Target, a DUF1877 family protein from Actinomycetes: MTLRVHTVLFDQDREMTLLDDLAPGADFAGFESFRTTVWGSDAMRALGARYFPVLNGENMLTVLPEEVADFLHECATVEAHLAEIAPHTDPQHSHGWHVEEISGRLATIQAAAERALEVGGGVLIW

Starting binder, a 114-residue nanobody (VHH): DVQLQESGGGLVQAGGSLRLSCAASGSIFDLKMIGWWRQAPGKEREFVARITDAVETALADSVKGRFTISIDSAENTLALQMNRLKPEDTAVYYCFALGKREYWGQGTQVTVSS

Predicted complex (target, then binder):
């Protein structure tokens, strides 16, 4: 099971609809383990992140249209501190491999959020 | 459009059991996810349990070992078996589905007395 990210629209009744028009795999926001090891990690909380830690414990993260700018700022902060966030102890993959993997997942999340700004929508990660 | 209807809520003493059901108007197998969220008075709605792609289950840490989530494919219903209930489990329980959009049921009250 993996995390997925979508750009979403809200109608006049604030009901969410997913923009599900991406190529297969273009919604990959990380392995399920990222909920505790990356997005919901102690390192992430230590950065003062407010959005990513919501993903700990099987939660969904919904970023409302008015929150997207703040969320993108948080994404930029996370990007600047990837080395501090990335796991150090994995017998199969180096720290540098983890940095690159997380960077790719973050770029996908940022793309969804940038699209949300363009269309006046939000972001769903689940 | 998917319509969701919960049933099975009620009043139970601590340590007791309840079984919630959620009937869906469309095939559950066409959904990205279906599950249960709950909201206690004065609290934010919180995750309880879900099934992703009709096969992969996840439960909140607070209910692991006590609650079981399942799909009855013949009846096209989602079930939540709740055992060893605690007063902290008192809440309105909502069925939730994610397909092309989000879908919520009306909720069913679960009250656990000490």

The site centered on a patch of target strand residues, including M16, L18, L124 and W126, together with the loop methionines M1 and M60. Charged target residues, among them R4, E15, D20, E32, R35 and E58, surrounded this largely hydrophobic surface. The starting binder engaged it through all three CDRs and through framework residues W37 and F47, which lay against target M60 and E58, respectively. Numbering is sequential along each chain and follows no antibody scheme.

All structures and binding effects described here were computational predictions, not measurements. Each variant was made from, and compared with, the best design up to that point, termed the reference.

## Variant 1: R101G

Under R101G, predicted affinity for the target went up. Binder R101, in CDR3, had packed against target E15 and T17 and formed a salt bridge with E15, whereas glycine only grazed M16, T17 and L18. Binder R50 also lost its hydrogen bond to the target E58 backbone, and binder E102 its backbone pairing with target M16. These losses did not explain the gain, although glycine may have let the loop settle with less strain. This variant became the reference.

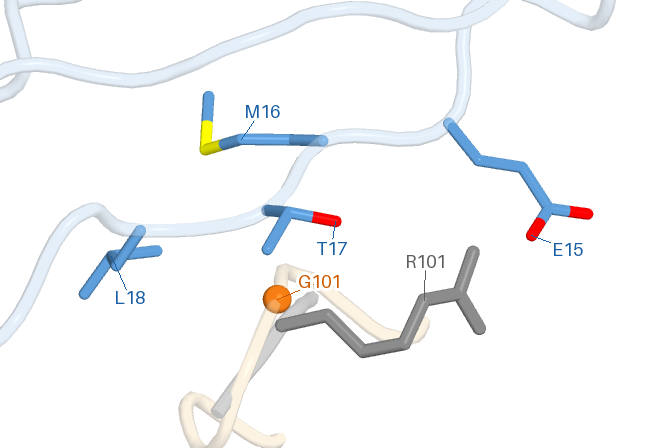
R101G beside target E15, M16, T17 and L18, with the old side chain in gray, the new residue in orange and target residues in blue. Only one of the repeated predictions is pictured each time, with dashes for its possible hydrogen bonds; the text goes by what most predictions agree on, which may be fewer bonds.

## Variant 2: R50M/L98I/G99A/G101R

When R50M/L98I/G99A/G101R was applied, predicted binding fell sharply, and the binder could not be placed reliably. In CDR2, methionine removed the charge with which R50 had paired with target E32 and E58. In CDR3, isoleucine reshaped the side chain lying on target L18, L124 and W126, and two glycines near L18 were replaced. The starting binder had docked with R101, so that reversion alone was an unlikely cause.

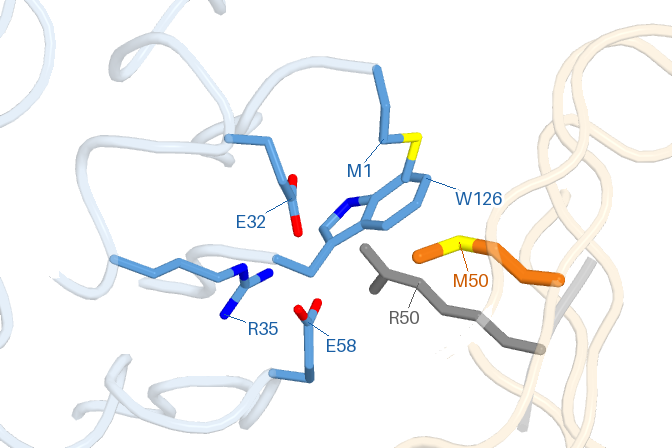
R50M with target M1, E32, R35, E58 and W126.

## Variant 3: T57I/F96L/K100E/G101Y

T57I/F96L/K100E/G101Y appeared to leave modelled affinity far lower, with no dependable complex. Binder T57 and G101 had made only marginal contact, but F96 had rested on target M60, and K100 had paired with L18 through the backbone. A smaller side chain at 96, charge reversal at 100 or bulk at 101 could each have unsettled CDR3.

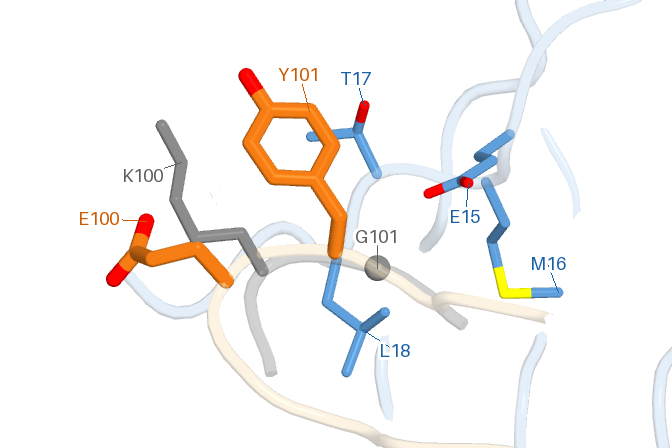
G101Y and K100E with target E15, M16, T17 and L18.

## Variant 4: T52Y/E56P/T57P/F96Q

After T52Y/E56P/T57P/F96Q, the binder was expected to bind much more loosely. Binder Y52 kept the contact with target W126 and reached M1, but neither proline retained its predecessor's contact with M1. Polar Q96 scarcely met target M60, which phenylalanine had covered. Binder R50 regained its hydrogen bond to the E58 backbone, yet the salt bridges from R50 to target E32 and from D53 to target R4 disappeared, as did E102 packing on target M16. Consecutive prolines may have distorted CDR2.

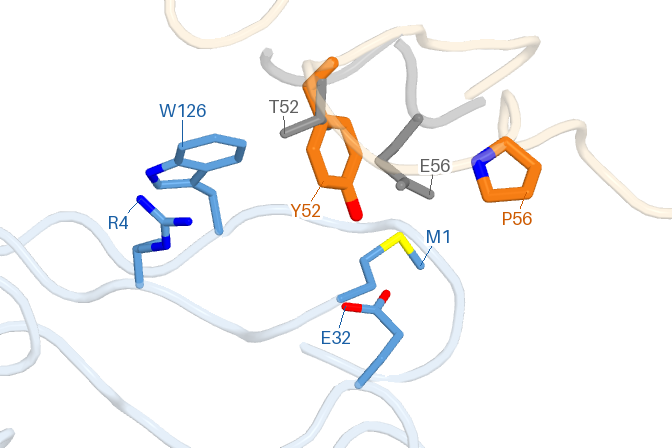
T52Y and E56P with target M1, R4, E32 and W126.

## Variant 5: D30S

D30S was approximately binding-neutral in the prediction. Neither aspartate nor serine at this CDR1 position made lasting contact with the target, consistent with a charge that contributed little. The reference was retained.

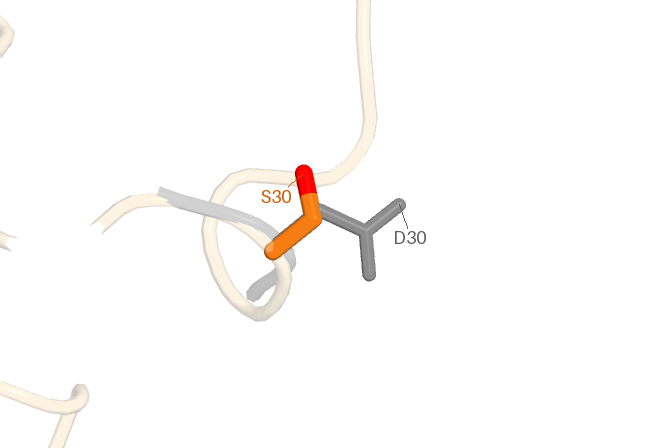
D30S, with no target residue close enough to be drawn.

## Variant 6: R50K/D53L/L98M/G99S

R50K/D53L/L98M/G99S was examined next. Computed binding was greatly diminished, and the docking became uncertain. Lysine preserved the charge at binder position 50, but not the guanidinium group that had engaged target E32 and E58. Leucine could not replace the salt bridge between binder D53 and target R4. The two CDR3 mutations also altered the surface facing target L18, so the loss could not be assigned to one position.

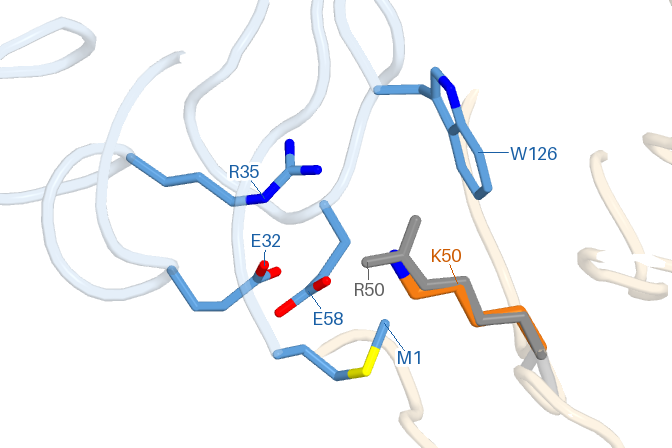
R50K with target M1, E32, R35, E58 and W126.

## Variant 7: E102Q

Under E102Q, predicted affinity held roughly steady. Glutamine packed on target M16 as glutamate had, suggesting that this CDR3 contact did not require a negative charge. The mutation was not carried forward.

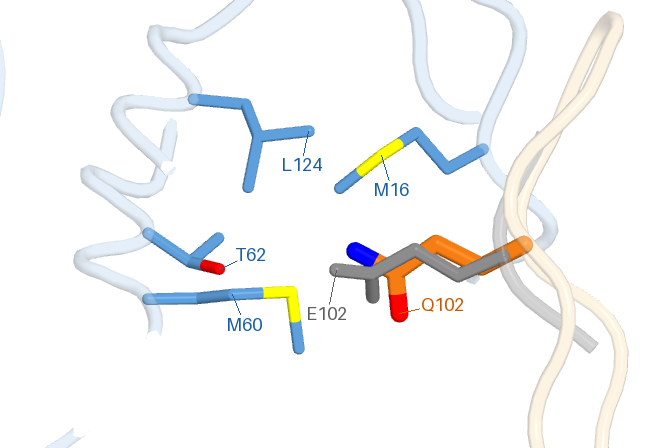
E102Q with target M16, M60, T62 and L124.

## Variant 8: M33I/E56L/L98I/E102V

With M33I/E56L/L98I/E102V applied, modelled binding dropped steeply, and no credible binding mode emerged. Binder M33 and L98 had both lain against target W126, while E56 had contacted M1 and E102 had contacted M16. All the replacements were hydrophobic, but three were β-branched and may have fitted these surfaces poorly. Matching the hydrophobic character of the patch was apparently not enough.

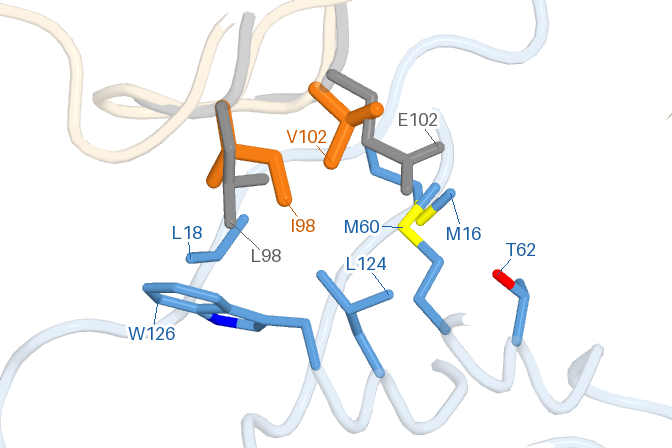
L98I and E102V with target M16, L18, M60, T62, L124 and W126.

## Variant 9: K32R/R50G/F96A/L98F

K32R/R50G/F96A/L98F seemed to leave predicted affinity much lower, without a well-defined complex. R50G and F96A stripped away the side chains that had engaged target E32, E58 and M60. K32R and L98F added bulk against target L18 and W126, although arginine could in principle have kept the salt bridge to D20. Cavities and crowding were both plausible causes.

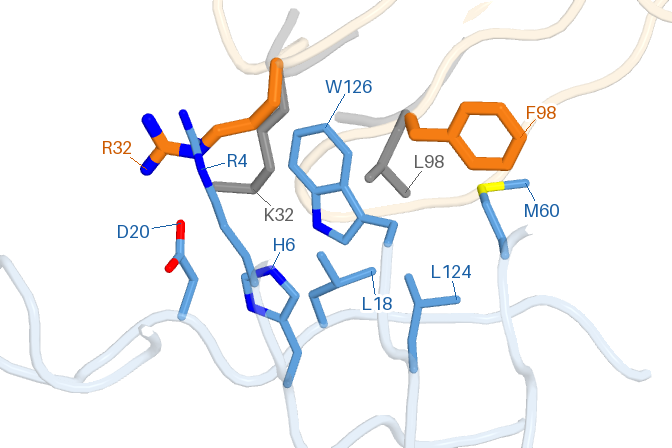
K32R and L98F, laid onto the earlier design's pose, with target R4, H6, L18, D20, M60, L124 and W126.

## Variant 10: T52Y

After T52Y alone, the binder was predicted to bind far more loosely and could no longer be positioned with confidence. The compact CDR2 threonine had packed against target W126, where an aromatic ring was probably difficult to accommodate. Y52 had found a place in variant 4, but that design also fared badly, and this mutation may have contributed.

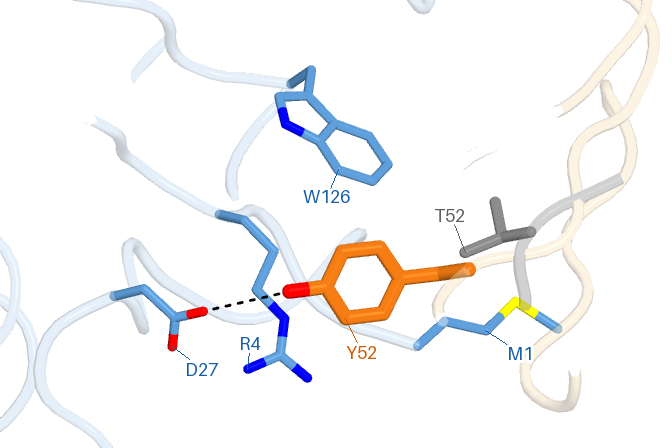
T52Y with target M1, R4, D27 and W126.

## Variant 11: D30S/A54E/V55G/E102S

D30S/A54E/V55G/E102S was a gain for predicted binding. In CDR2, binder A54 had made no persistent contact, whereas E54 formed a salt bridge with target R4, alongside D53. Binder positions 30 and 55 remained clear of the target, and S102 preserved the packing on target M16. Elsewhere, binder M33 gained contact with target M60 and F47 with N59, while R50 lost its salt bridge to E58.

A second carboxylate near R4 offered a plausible explanation, but A54E was not tested alone, and only D30S had been isolated, with little effect. All four mutations passed into the new reference.

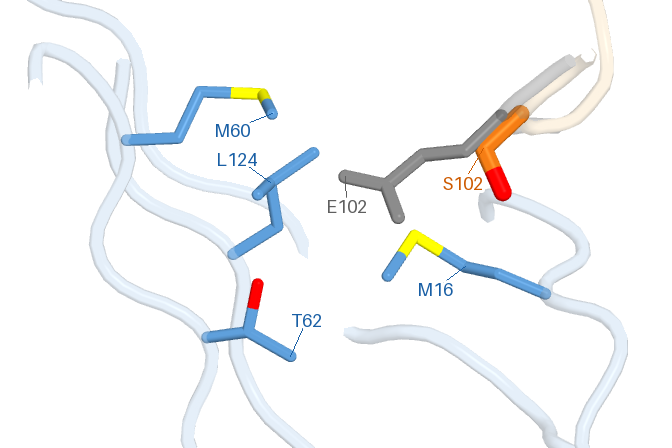
E102S with target M16, M60, T62 and L124.

## Variant 12: E56L/F96Y/G101E/S102D

For E56L/F96Y/G101E/S102D, computed binding was severely diminished, and no reliable orientation was found. Leucine lacked the polar group with which binder E56 had hydrogen-bonded to the target M1 backbone. Tyrosine added a hydroxyl to the ring lying on target M60. The adjacent acids at 101 and 102 may have been unfavorable near hydrophobic M16 and acidic E15, although earlier designs had accommodated glutamate at 102.

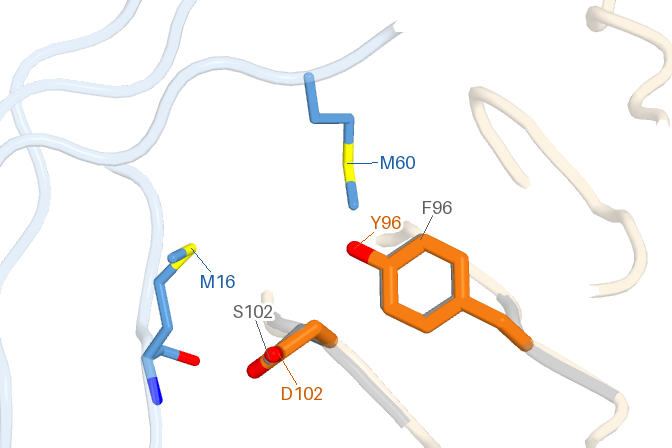
S102D and F96Y, laid onto the earlier design's pose, with target M16 and M60.

## Variant 13: R50H/D53F/L98M/G99S

Under R50H/D53F/L98M/G99S, predicted affinity went down markedly, and the complex was unresolved. Binder R50 had formed a salt bridge with target E32 and a hydrogen bond with N59, despite the nearby positive charge of R35. Histidine, shorter and mostly neutral, was unlikely to reproduce these. D53F removed one partner of target R4. L98M/G99S recurred from variant 6, again without being separated from the CDR2 mutations.

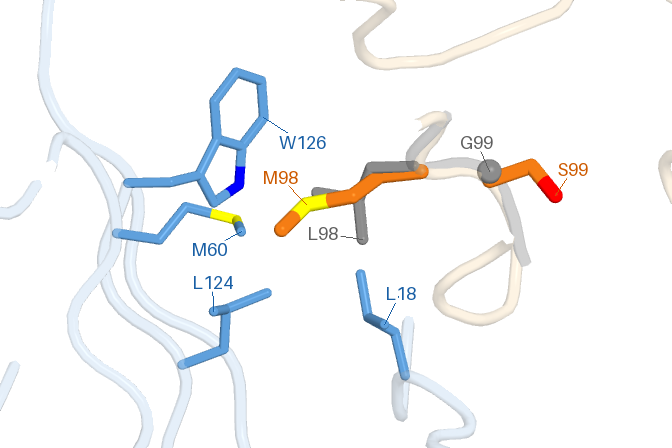
L98M and G99S, laid onto the earlier design's pose, with target L18, M60, L124 and W126.

## Variant 14: K32H/E56F/G101I/S102M

When K32H/E56F/G101I/S102M was introduced, modelled binding fell substantially. Binder K32, in CDR1, had lain along target H6, L18 and W126 and formed a salt bridge with D20; histidine retained only W126. F56 still packed on target M1 but lost the hydrogen bond to its backbone. In CDR3, I101 packed on target M16 and T17, M102 reached M60 as well as M16, and K100 gained a hydrogen bond to the L18 backbone. These additions apparently failed to offset the losses in CDR1 and CDR2.

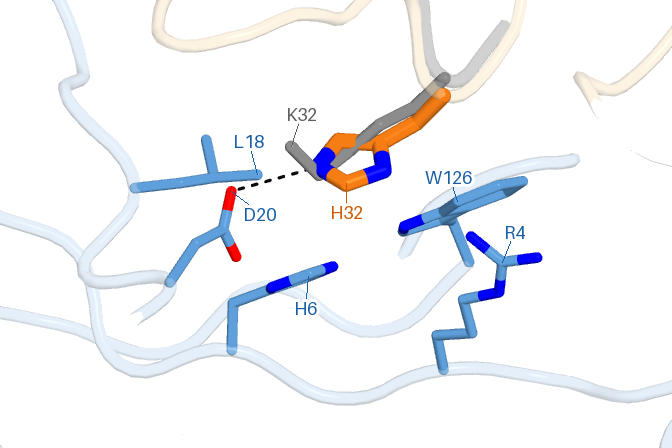
K32H with target R4, H6, L18, D20 and W126.

## Variant 15: D53Y/F96V/G99W/G101N

D53Y/F96V/G99W/G101N appeared to leave computed affinity far lower, with no trustworthy placement. Tyrosine removed the charge that binder D53 had offered target R4, and valine shortened the side chain covering target M60. Replacing both CDR3 glycines, which had only brushed the target strand around L18, may also have restricted the loop.

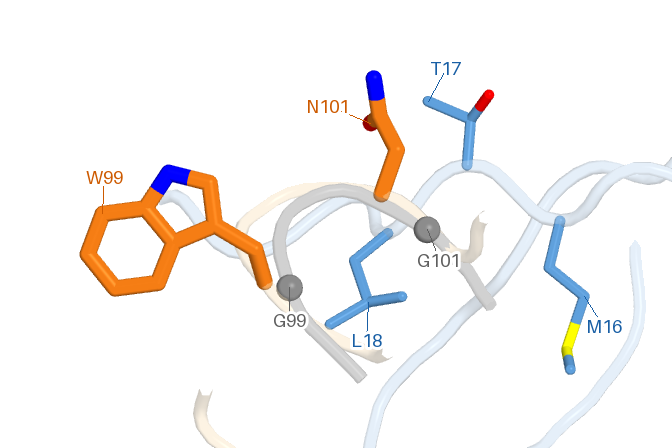
G101N and G99W with target M16, T17 and L18.

## Variant 16: G99W

After G99W alone, the binder was expected to bind more loosely. Like glycine, tryptophan made only glancing contact with target L18, so the contacts did not account for the decline. The loop may have favored backbone angles most accessible to glycine. The loss was smaller than in variant 15, implying that the other mutations there had added to it.

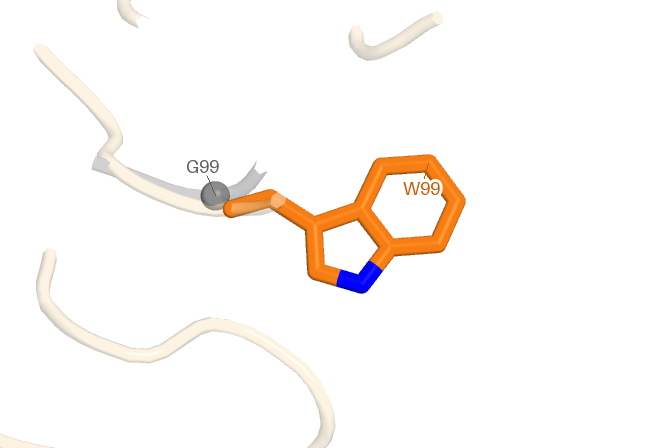
G99W, with no target residue close enough to be drawn.

## Variant 17: K100H

K100H was a large loss for predicted binding. The backbone hydrogen bond between this CDR3 position and target L18 persisted, while binder M33 lost its packing on target M60. So small a change in contacts did not readily explain the effect, but it suggested that the side chain mattered even where the direct contact ran through the backbone.

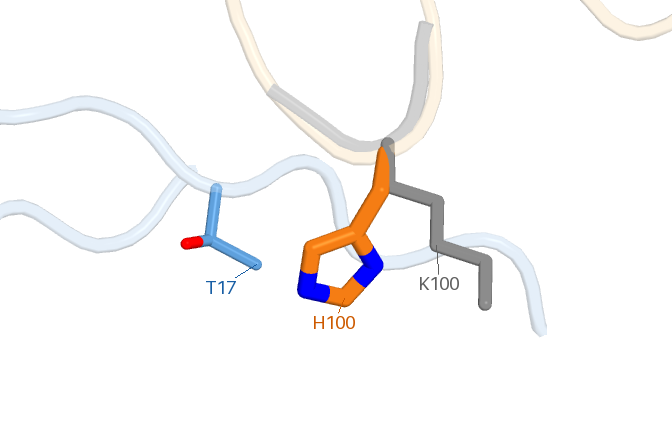
K100H with target T17.

## Final design and interface preferences

The best design was variant 11, which carried D30S/A54E/V55G/R101G/E102S relative to the start. Its interface was modelled with confidence, and its predicted binding was far stronger than that of the starting binder.

Final binder: DVQLQESGGGLVQAGGSLRLSCAASGSIFSLKMIGWWRQAPGKEREFVARITDEGETALADSVKGRFTISIDSAENTLALQMNRLKPEDTAVYYCFALGKGSYWGQGTQVTVSS

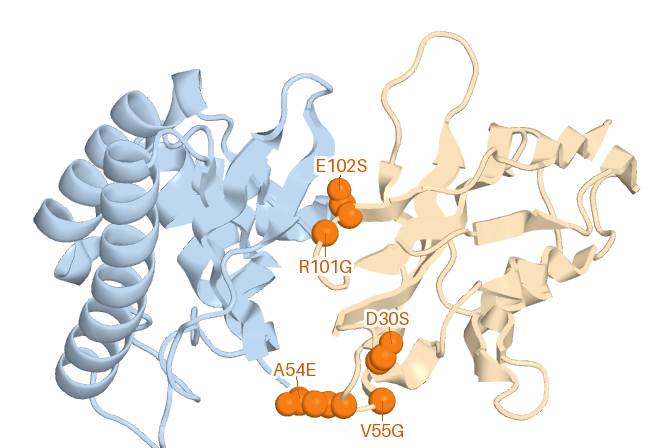
The whole final complex, with the target in pale blue, the binder in pale orange and side chains that differ from the start as orange spheres.

The predictions favored a closely fitted hydrophobic center. Binder L98 covered target L18, L124 and W126, with M33 and a compact T52 also on W126, while M33, W37 and F96 lay against M60. Around this center, the favored design matched the target's charges: a long, basic K32 for D20, R50 for E32, and acidic D53 and E54 for R4. Binder E56 hydrogen-bonded to the target M1 backbone, and F47 packed on E58 and N59. Most of these preferences rested on modelled contacts and combined mutations, so their individual weights remained uncertain.

In CDR3, single mutations showed that the predictions favored glycine over tryptophan at 99, lysine over histidine at 100 and glycine over arginine at 101. Position 102 accommodated glutamate, glutamine or serine against target M16, and position 30 accepted aspartate or serine. The predictions argued against tyrosine at 52 and against every combination that altered K32, R50, D53, E56, F96 or L98. Overall, they favored preserving the core, keeping the CDR3 glycines and complementing charges at the rim over adding hydrophobic bulk.